Redesigning a nanobody against ribonuclease VapC from Chloroflexota

Target, ribonuclease VapC: MSDDIYFIDANVIMYAVGAAHPLKAPCAQIMADIGDQQIRSVTSVEVLQEILHRFSALKRRHDAITIVQRLAFLVDEVLPITPADMKRALTVHQQFDELMVRDSLHAATMLNHGLTRIVTADAHFDGLPGIVRIDPRHWQAHRTGMSAPA
Starting nanobody, the first baseline: QVQLQESGGGLVQAGDSLRLSCAASGRTFSLRAAGWFRQAPGKEREFVAGIILINDRTHYADFVKGRFTISRDNVKNTVYLQMNSLKPEDTAVYYCAAADSVFELLFLEDGLYWGQGTQVTVSS

Predicted starting complex, target first:
Amino acid sequence: MSDDIYFIDANVIMYAVGAAHPLKAPCAQIMADIGDQQIRSVTSVEVLQEILHRFSALKRRHDAITIVQRLAFLVDEVLPITPADMKRALTVHQQFDELMVRDSLHAATMLNHGLTRIVTADAHFDGLPGIVRIDPRHWQAHRTGMSAPA
Amino acid sequence: QVQLQESGGGLVQAGDSLRLSCAASGRTFSLRAAGWFRQAPGKEREFVAGIILINDRTHYADFVKGRFTISRDNVKNTVYLQMNSLKPEDTAVYYCAAADSVFELLFLEDGLYWGQGTQVTVSS
């Protein structure tokens, strides 16, 4: 029953709907919790673009369109990407050499909207100031613990 | 342990309307989503419309283009599909489906409860 808001990275939906993988079940549970309104969820147009791109590159254009539409319907909010987000992303990218371009944009968008929690399999978000990564493998423990993260 | 029974199908002319009904019985308290799918001869079953039972939010396939409306009556445990401006390409067996999870209905089509289907035929 937390008021916490979770930014949902593209890899969560990709694993949830993809082929067999150790992360499929944890990510499917995250998606189920989103759909059943157990958590407050946000994503961004950049996440939707990434999904559209990846499935289209796999020659699955119809699936790409459907998944994007349904993800946009399912989450509580889809954030725009603005010039201010890009400006901040350049600073984040300069300061943190380990972040890929898209990750820097996700972090910037989150920071500009006061979001601190990202659900992602991407460990590059670990140690990023102002951002707390929730690993899908630890999702259930995170939800039931209610205690402060270590 | 959920049973779904569709009704309301039939033969109509292009431009006509039909209203399909899906009555749910059994262990319905666990259901989180319901919807309609259709299957034309020689084609795969495809999503038509869905409704989230906690908040009545609805989602439609693109081919619906505002012609169909999904709704429900919580007292009767019944889901409806109002189909207006019917076209010959809407000819199919229409299936009611329900799920214990919204994710299953919208993304997986796995673990769903299914009705037996009702035929809709639209002649030109």

Structures and outcomes here are all computed, not measured: each verdict reflects a predicted interface, not an affinity anyone has determined. Residues are numbered sequentially along each chain.

1. Would R32P + S101G + F107L + L108I help or hurt the interaction with the target? Result: Hurt, by a large predicted margin, so the starting design remains the baseline. F107, in CDR3, is the main contact at stake, packing against the target's I13, V17, I67 and R70. R32 in CDR1 and S101 in CDR3 only graze the target's D36, with S101 also near A32, while L108 lightly meets A16. The variant has no pose reliable enough to show what replaces these contacts. Leucine is smaller than phenylalanine and has no aromatic ring, which may leave this patch less well filled, but the four mutations can't be separated.

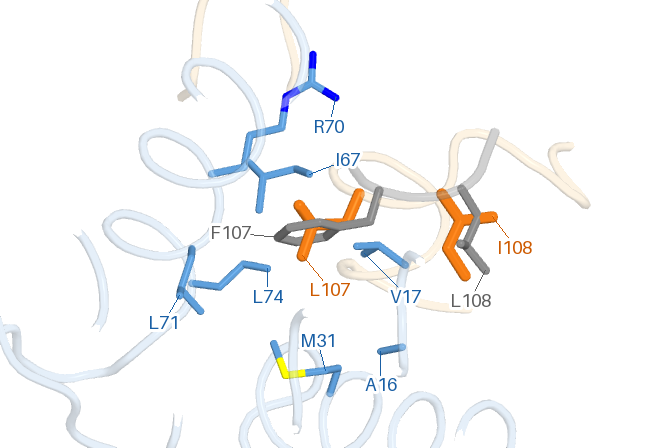
Binder mutations F107L and L108I, with old side chains in gray, new ones in orange, and target residues including V17, I67 and R70 in blue. Throughout, dashed lines are the polar contacts of just the one model drawn; the text goes by what most predictions agree on, which may be fewer bonds.

2. I'd be very thankful if you could tell me whether the T58L + V102P + F103Y + L106M variant loses or gains affinity relative to the baseline. Result: It loses affinity, with a large predicted drop, and the baseline stays put. Three of these positions are in CDR3. V102 packs on the target's G35 and L74 and makes a backbone H-bond to D36. F103 sits against A16, V17, A28, M31 and A32, and L106 pairs a backbone H-bond to R70 with packing on F73. T58, in CDR2, makes only slight contact with F73. The model can't place the variant convincingly, so its new contacts are unknown. One plausible problem is that tyrosine brings a polar hydroxyl to F103's largely nonpolar surroundings.

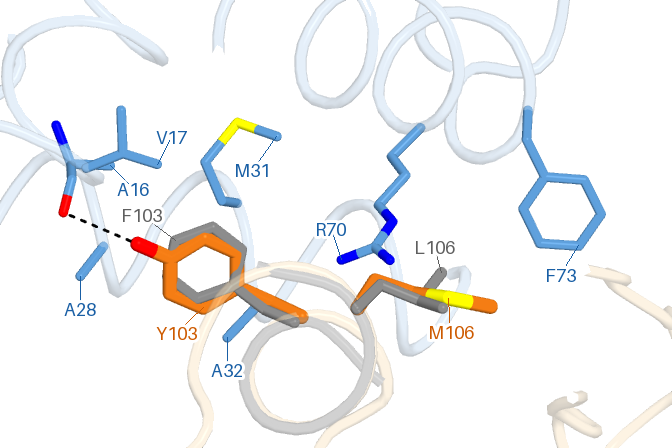
Binder mutations F103Y and L106M near the target's A16, V17, M31, R70 and F73.

3. Tell me if T58V + F107Y compromises binding. Result: Yes, predicted binding is badly compromised, and the baseline is unchanged. In CDR2, T58 has just a light touch on the target's F73. F107 in CDR3 does much more, packing on I13, V17, I67 and R70. No dependable pose emerges for the pair. Tyrosine keeps the aromatic ring but adds a polar group, which probably suits the nonpolar side chains here poorly. T58V changes at the same time, so the loss can't be pinned on F107Y alone.

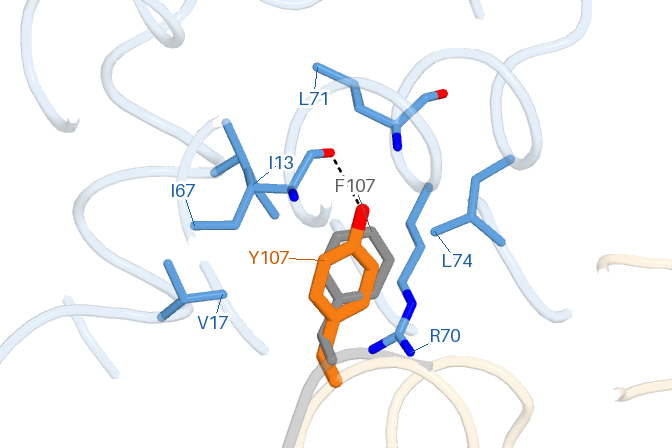
Binder mutation F107Y beside the target's I13, V17, I67 and R70.

4. Predict the direction in which N55H + D100V + F103G + L108N shifts affinity for the target. Result: Downward; affinity likely drops, and by a lot. The baseline holds. F103 is the substantial contact of the four, resting on the target's A16, V17, A28, M31 and A32. The others are marginal in the baseline: N55 in CDR2 near Q37, and in CDR3, D100 near D36 and L108 near A16. The variant's pose is too uncertain to read. Glycine has no side chain with which to replace phenylalanine's packing, a likely contributor to the loss, though not an isolated one.

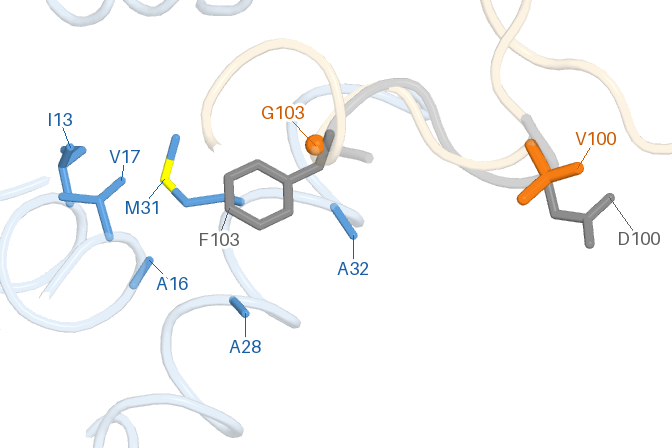
Binder mutations F103G and D100V near the target's A16, V17, A28, M31 and A32.

5. Would F29S + T58A help or hurt the interaction with the target? Result: Help; the predicted interface is plainly better, and this variant becomes the baseline. The contacts at the mutated sites hardly move. Position 29, in CDR1, has no steady target contact before or after, and position 58, in CDR2, still only grazes the target's F73. The recorded gain is elsewhere, with the unmutated F107 now also packing on M31. Alanine's small side chain is evidently tolerated beside F73, but the contacts don't explain how these two mutations produce the improvement.

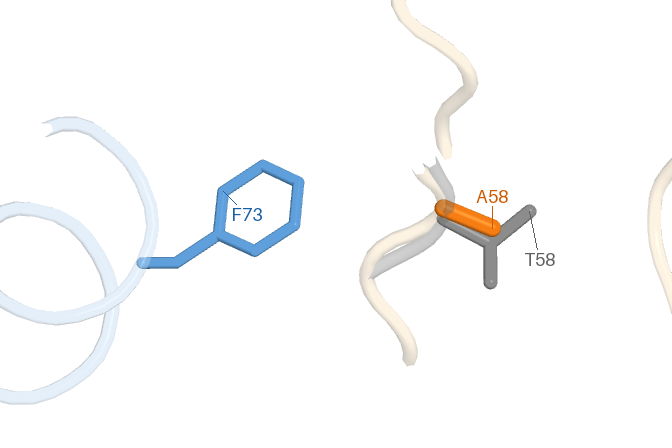
Binder mutation T58A next to the target's F73.

6. I'd be very thankful if you could tell me whether the I54T + R57I + V102A + E109Y variant loses or gains affinity relative to the baseline. Result: It loses affinity, with a large predicted fall, so the round 5 design stays. In CDR2, I54 packs on the target's Q37, while R57 packs on F73 and its side chain H-bonds to that residue's backbone. In CDR3, V102 packs on G35 and makes a backbone H-bond to D36, and E109 forms a salt bridge with R70. None of the replacements can be judged from a trustworthy pose. Isoleucine's side chain can't form the H-bond that R57 supplies, which may account for part of the loss.

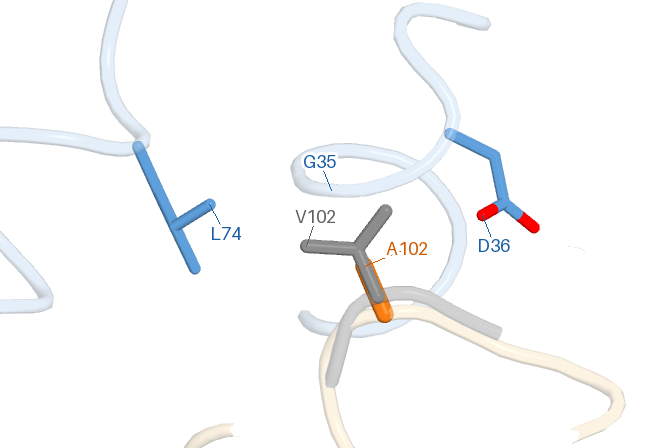
Binder mutation V102A near the target's G35, D36 and L74.

7. Tell me if R57K + F103L + L108V + E109R compromises binding. Result: Yes, the model predicts a severe loss, and the baseline is kept. This time the variant's contacts can be read. K57 retains both the packing on the target's F73 and the H-bond to its backbone. L103 reaches only A28, where F103 packed on A16, V17, A28 and M31. V108 loses L108's faint contact with A16, and F107 no longer packs on M31. At position 109, a salt bridge with R70 gives way to an arginine close to that same arginine. Placing two positive charges together is probably unfavorable, though the shrunken F103 contact could matter as much.

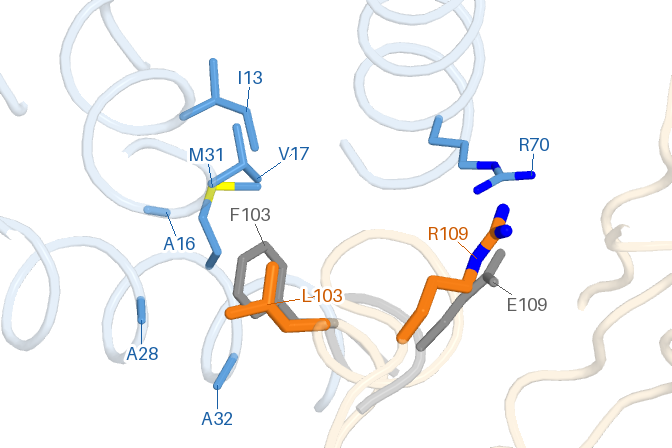
Binder mutations F103L and E109R near the target's A16, V17, A28, M31 and R70.

8. Predict the direction in which I52L + R57M + A58I + F107M shifts affinity for the target. Result: Downward; affinity likely drops sharply, and the baseline doesn't change. The CDR2 positions keep some of their roles: L52 still packs on the target's F73 and I58 still brushes it. M57 also packs there but loses R57's side-chain H-bond to the F73 backbone. In CDR3, F107 packs on I13, V17, M31, I67, R70, L71 and L74, whereas M107 keeps only V17, R70 and L74. Methionine lacks phenylalanine's aromatic ring, and that may be why it covers this patch less well.

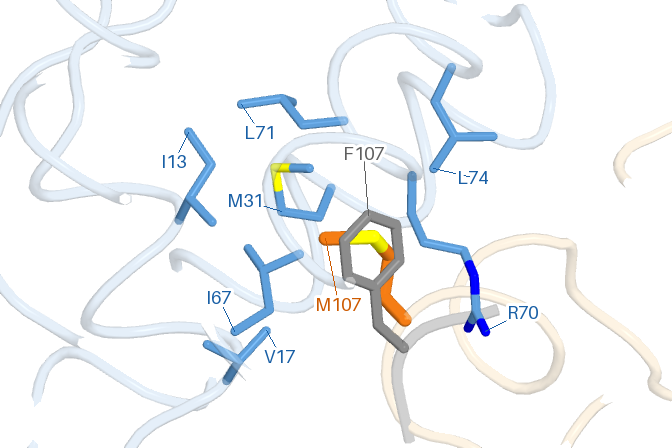
Binder mutation F107M among the target's I13, V17, M31, I67, R70 and L74.

9. Would I52F + F103W help or hurt the interaction with the target? Result: Hurt, with a large predicted penalty, and the baseline remains. F52, in CDR2, packs on the target's F73 just as I52 did. In CDR3, W103 keeps A16, V17 and M31 and picks up A32, but gives up A28. Neighboring F107 loses its packing on M31 and L74. Tryptophan is bulkier than phenylalanine, so it may be disturbing the surrounding fit, although I52F could contribute too.

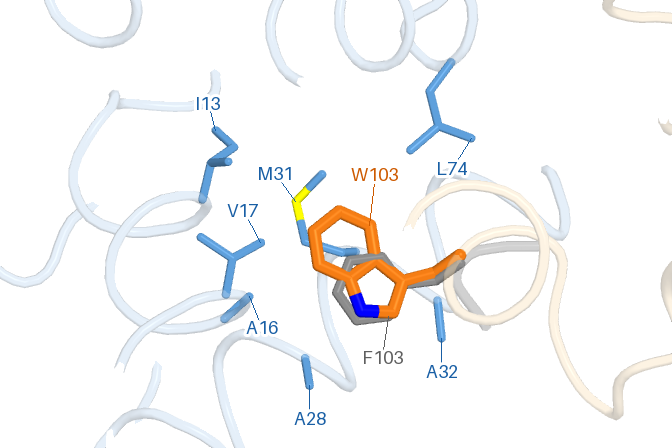
Binder mutation F103W near the target's A16, V17, A28, M31 and A32.

10. I'd be very thankful if you could tell me whether the L31T + I54R + S101R + E109P variant loses or gains affinity relative to the baseline. Result: It gains affinity, by a clear predicted step, and takes over as the baseline. The most visible change is in CDR3, where S101 barely met the target's D36 but R101 packs on A32 and forms a salt bridge with D36. Unmutated R32 gains a salt bridge with D36 as well, F103 adds I13, and L106 adds packing on R70. There are costs: P109 gives up E109's salt bridge with R70, R54 has only light contact with D36 and Q37 where I54 packed on Q37, and F107 loses M31. T31, like L31, has no steady contact. Arginine's positive charge suits acidic D36, a likely source of the gain, but the four mutations arrive together.

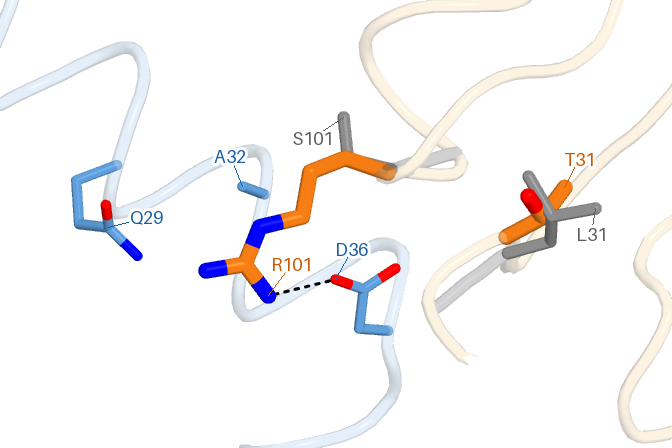
Binder mutations S101R and L31T near the target's Q29, A32 and D36.

11. Tell me if R57L + R101L + V102I + L108F compromises binding. Result: Yes, predicted binding is heavily compromised, and the round 10 design stays. R57 in CDR2 packs on the target's F73 and H-bonds through its side chain to that residue's backbone. In CDR3, R101 packs on A32 and holds the salt bridge with D36, V102 packs on G35 with a backbone H-bond to D36, and L108 barely reaches A16. The variant yields no credible pose. Leucine is uncharged, so R101L must forfeit the salt bridge, a probable but unisolated part of the damage.

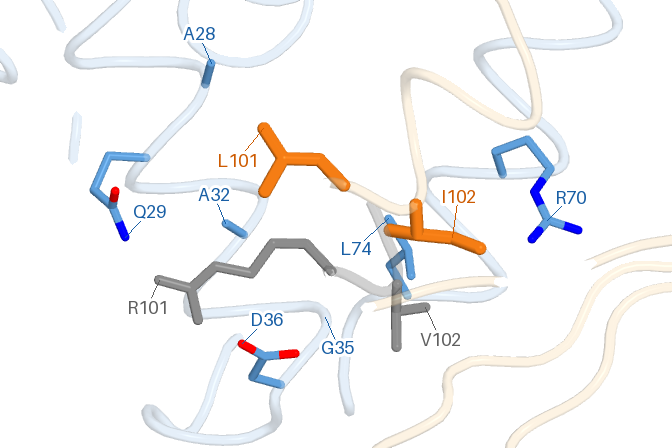
Binder mutations V102I and R101L near the target's A32, G35, D36 and L74.

12. Predict the direction in which I52V + D56G + L108N + G111S shifts affinity for the target. Result: Upward; affinity likely rises, a plain improvement that makes this the new baseline. Little happens at the mutated sites. In CDR2, V52 packs on the target's F73 as I52 did, and position 56 has no steady contact either way. In CDR3, N108 drops a faint touch on A16, and position 111 stays clear of the target. The gains belong to unmutated residues: R101 adds a side-chain H-bond to the backbone of A32 and a salt bridge with D33, while F103 adds A32 but loses I13. How the four mutations bring this about isn't apparent from the contacts.

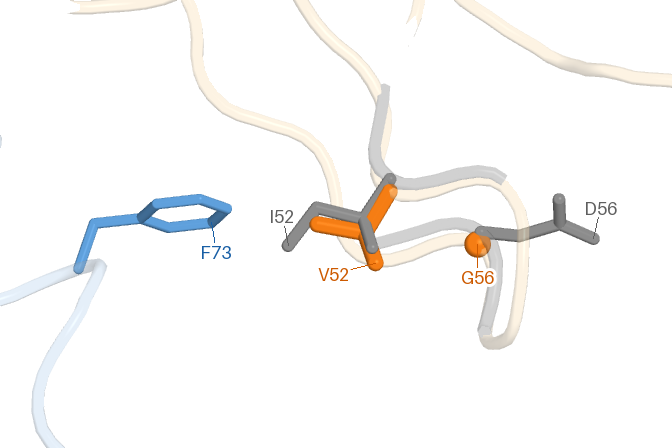
Binder mutations I52V and D56G near the target's F73.

13. Would N55D + F103Y + L106N + F107S help or hurt the interaction with the target? Result: Hurt, and the predicted loss is large; the round 12 design remains the baseline. N55, in CDR2, only skims the target's Q37. The CDR3 trio does far more: F103 packs on A16, V17, A28, M31 and A32, L106 on R70, F73 and L74 with a backbone H-bond to R70, and F107 on I13, V17, I67, R70 and L74. The variant can't be placed with confidence. All three CDR3 replacements bring polar groups to a mostly nonpolar region, which likely weakens the packing.

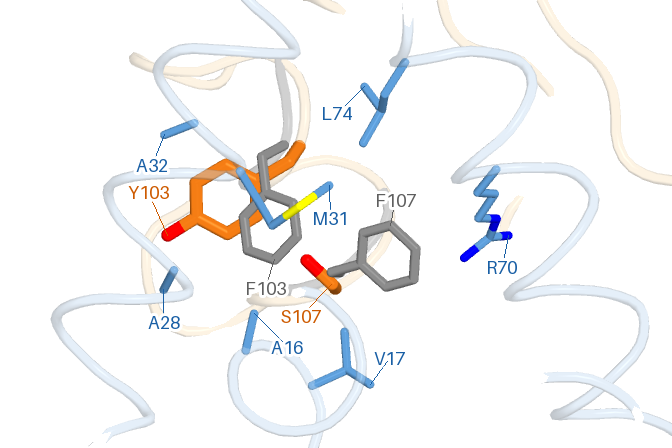
Binder mutations F103Y and F107S, laid onto the earlier design's pose, near the target's A16, V17, M31, R70 and L74.

14. I'd be very thankful if you could tell me whether the R32H + F103W variant loses or gains affinity relative to the baseline. Result: It loses affinity, with a steep predicted decline, and the baseline stands. In CDR1, R32 packs on the target's D36 and forms a salt bridge with it; H32 scarcely makes contact. In CDR3, W103 keeps A16, V17, M31 and A32 and adds L74, but loses A28, while F107 loses I13. Histidine is less reliably charged than arginine, which may explain the missing salt bridge. The share owed to each mutation is unknown.

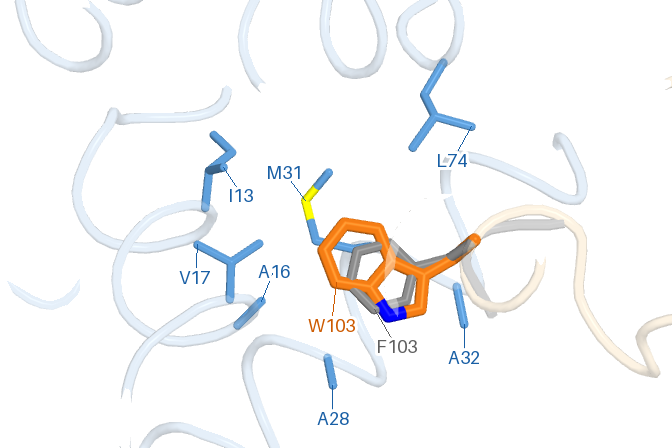
Binder mutation F103W near the target's A16, V17, A28, M31 and L74.

15. Tell me if N55F + F107W compromises binding. Result: Yes, strongly, according to the prediction, and the baseline is retained. N55 in CDR2 makes slight contact with the target's Q37. F107 in CDR3 is a major contact, packing on I13, V17, I67, R70 and L74. The variant gives no pose worth interpreting. Tryptophan is aromatic but larger than phenylalanine, so it may not fit where F107 does, with N55F as a possible second cause.

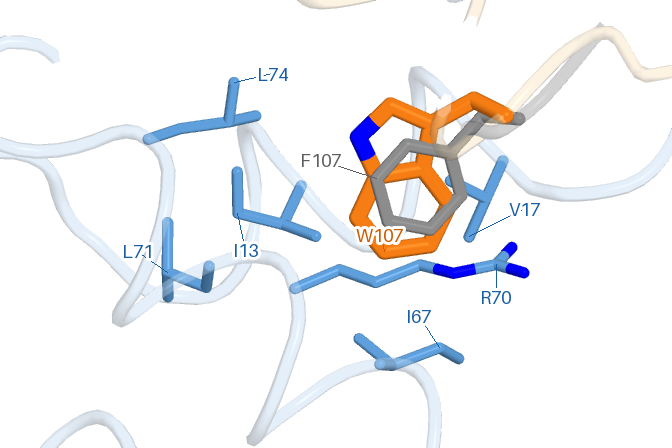
Binder mutation F107W near the target's I13, V17, I67, R70 and L74.

16. Predict the direction in which R101K + L106Y shifts affinity for the target. Result: Downward; affinity likely drops by a large amount, leaving the baseline as it was. Both positions are in CDR3. Y106 keeps every listed contact of L106: the backbone H-bond to the target's R70 and packing on R70, F73 and L74. K101 keeps only its packing on A32, losing the H-bond to the A32 backbone and the salt bridges with D33 and D36. Elsewhere, R32 stops packing on D36, V52 on F73, and H59 on Q69. Lysine is also positively charged, but its single amine offers fewer ways to bond than arginine's larger head group, which may be why it falls short here.

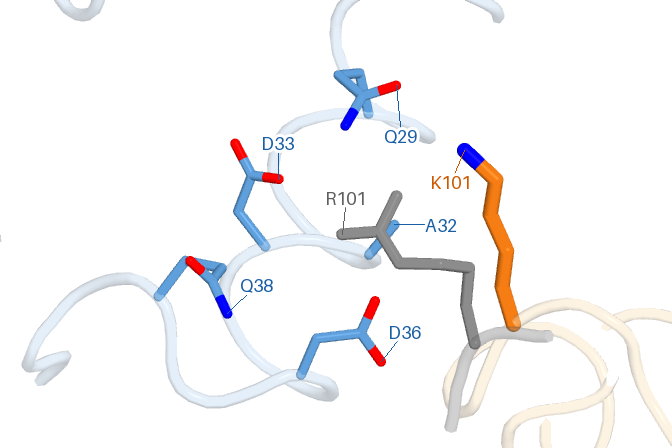
Binder mutation R101K near the target's A32, D33 and D36.

The overall best is the design adopted in round 12, predicted to be far better than the start. It carries F29S, L31T, I52V, I54R, D56G, T58A, S101R, L108N, E109P and G111S.

Final design: QVQLQESGGGLVQAGDSLRLSCAASGRTSSTRAAGWFRQAPGKEREFVAGIVLRNGRAHYADFVKGRFTISRDNVKNTVYLQMNSLKPEDTAVYYCAAADRVFELLFNPDSLYWGQGTQVTVSS

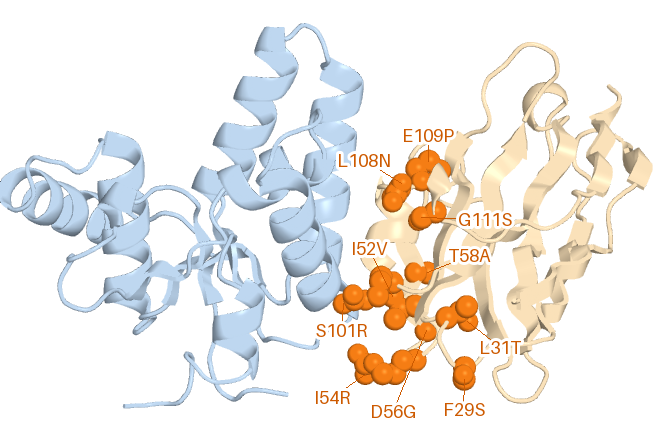
The whole final complex, with the target in pale blue, the binder in pale orange, and side chains that differ from the start as orange spheres.

What does this target want from a binder? Above all, the predictions favor two phenylalanines in CDR3. F103 covers the target's A16, V17, A28, M31 and A32, and F107 covers I13, V17, I67, R70 and L74. Every replacement tried at either position, whether smaller, more polar or bulkier, falls in a variant that ranks far worse. None was tested alone, so the pattern is suggestive rather than settled.

The acidic pair D33 and D36 calls for positive charge. Arginine at 101 arrives with a gain, and both leucine and lysine there accompany large losses. R32 adds a second salt bridge to D36, and its replacements, proline and histidine, also appear only in losing variants. V102 supports the same area through its backbone H-bond to D36, and proline, alanine and isoleucine all fare badly there in company.

Around F73, the favored picture is a modest nonpolar side chain at 52, with valine in the best design, a small alanine at 58, and arginine at 57. Lysine at 57 keeps the same contacts in a losing variant, so the case for arginine is less certain. L106 joins F73 to R70, but tyrosine keeps its contacts too, leaving its side-chain preference open. H59 and D62 contact this side of the target throughout and were never varied.

As for what to avoid, the predictions warn against polar or undersized replacements for the two phenylalanines, loss of the arginine at 101, and a positive charge at 109 facing R70. The salt bridge from E109 to R70 looks dispensable, since the best design has proline there.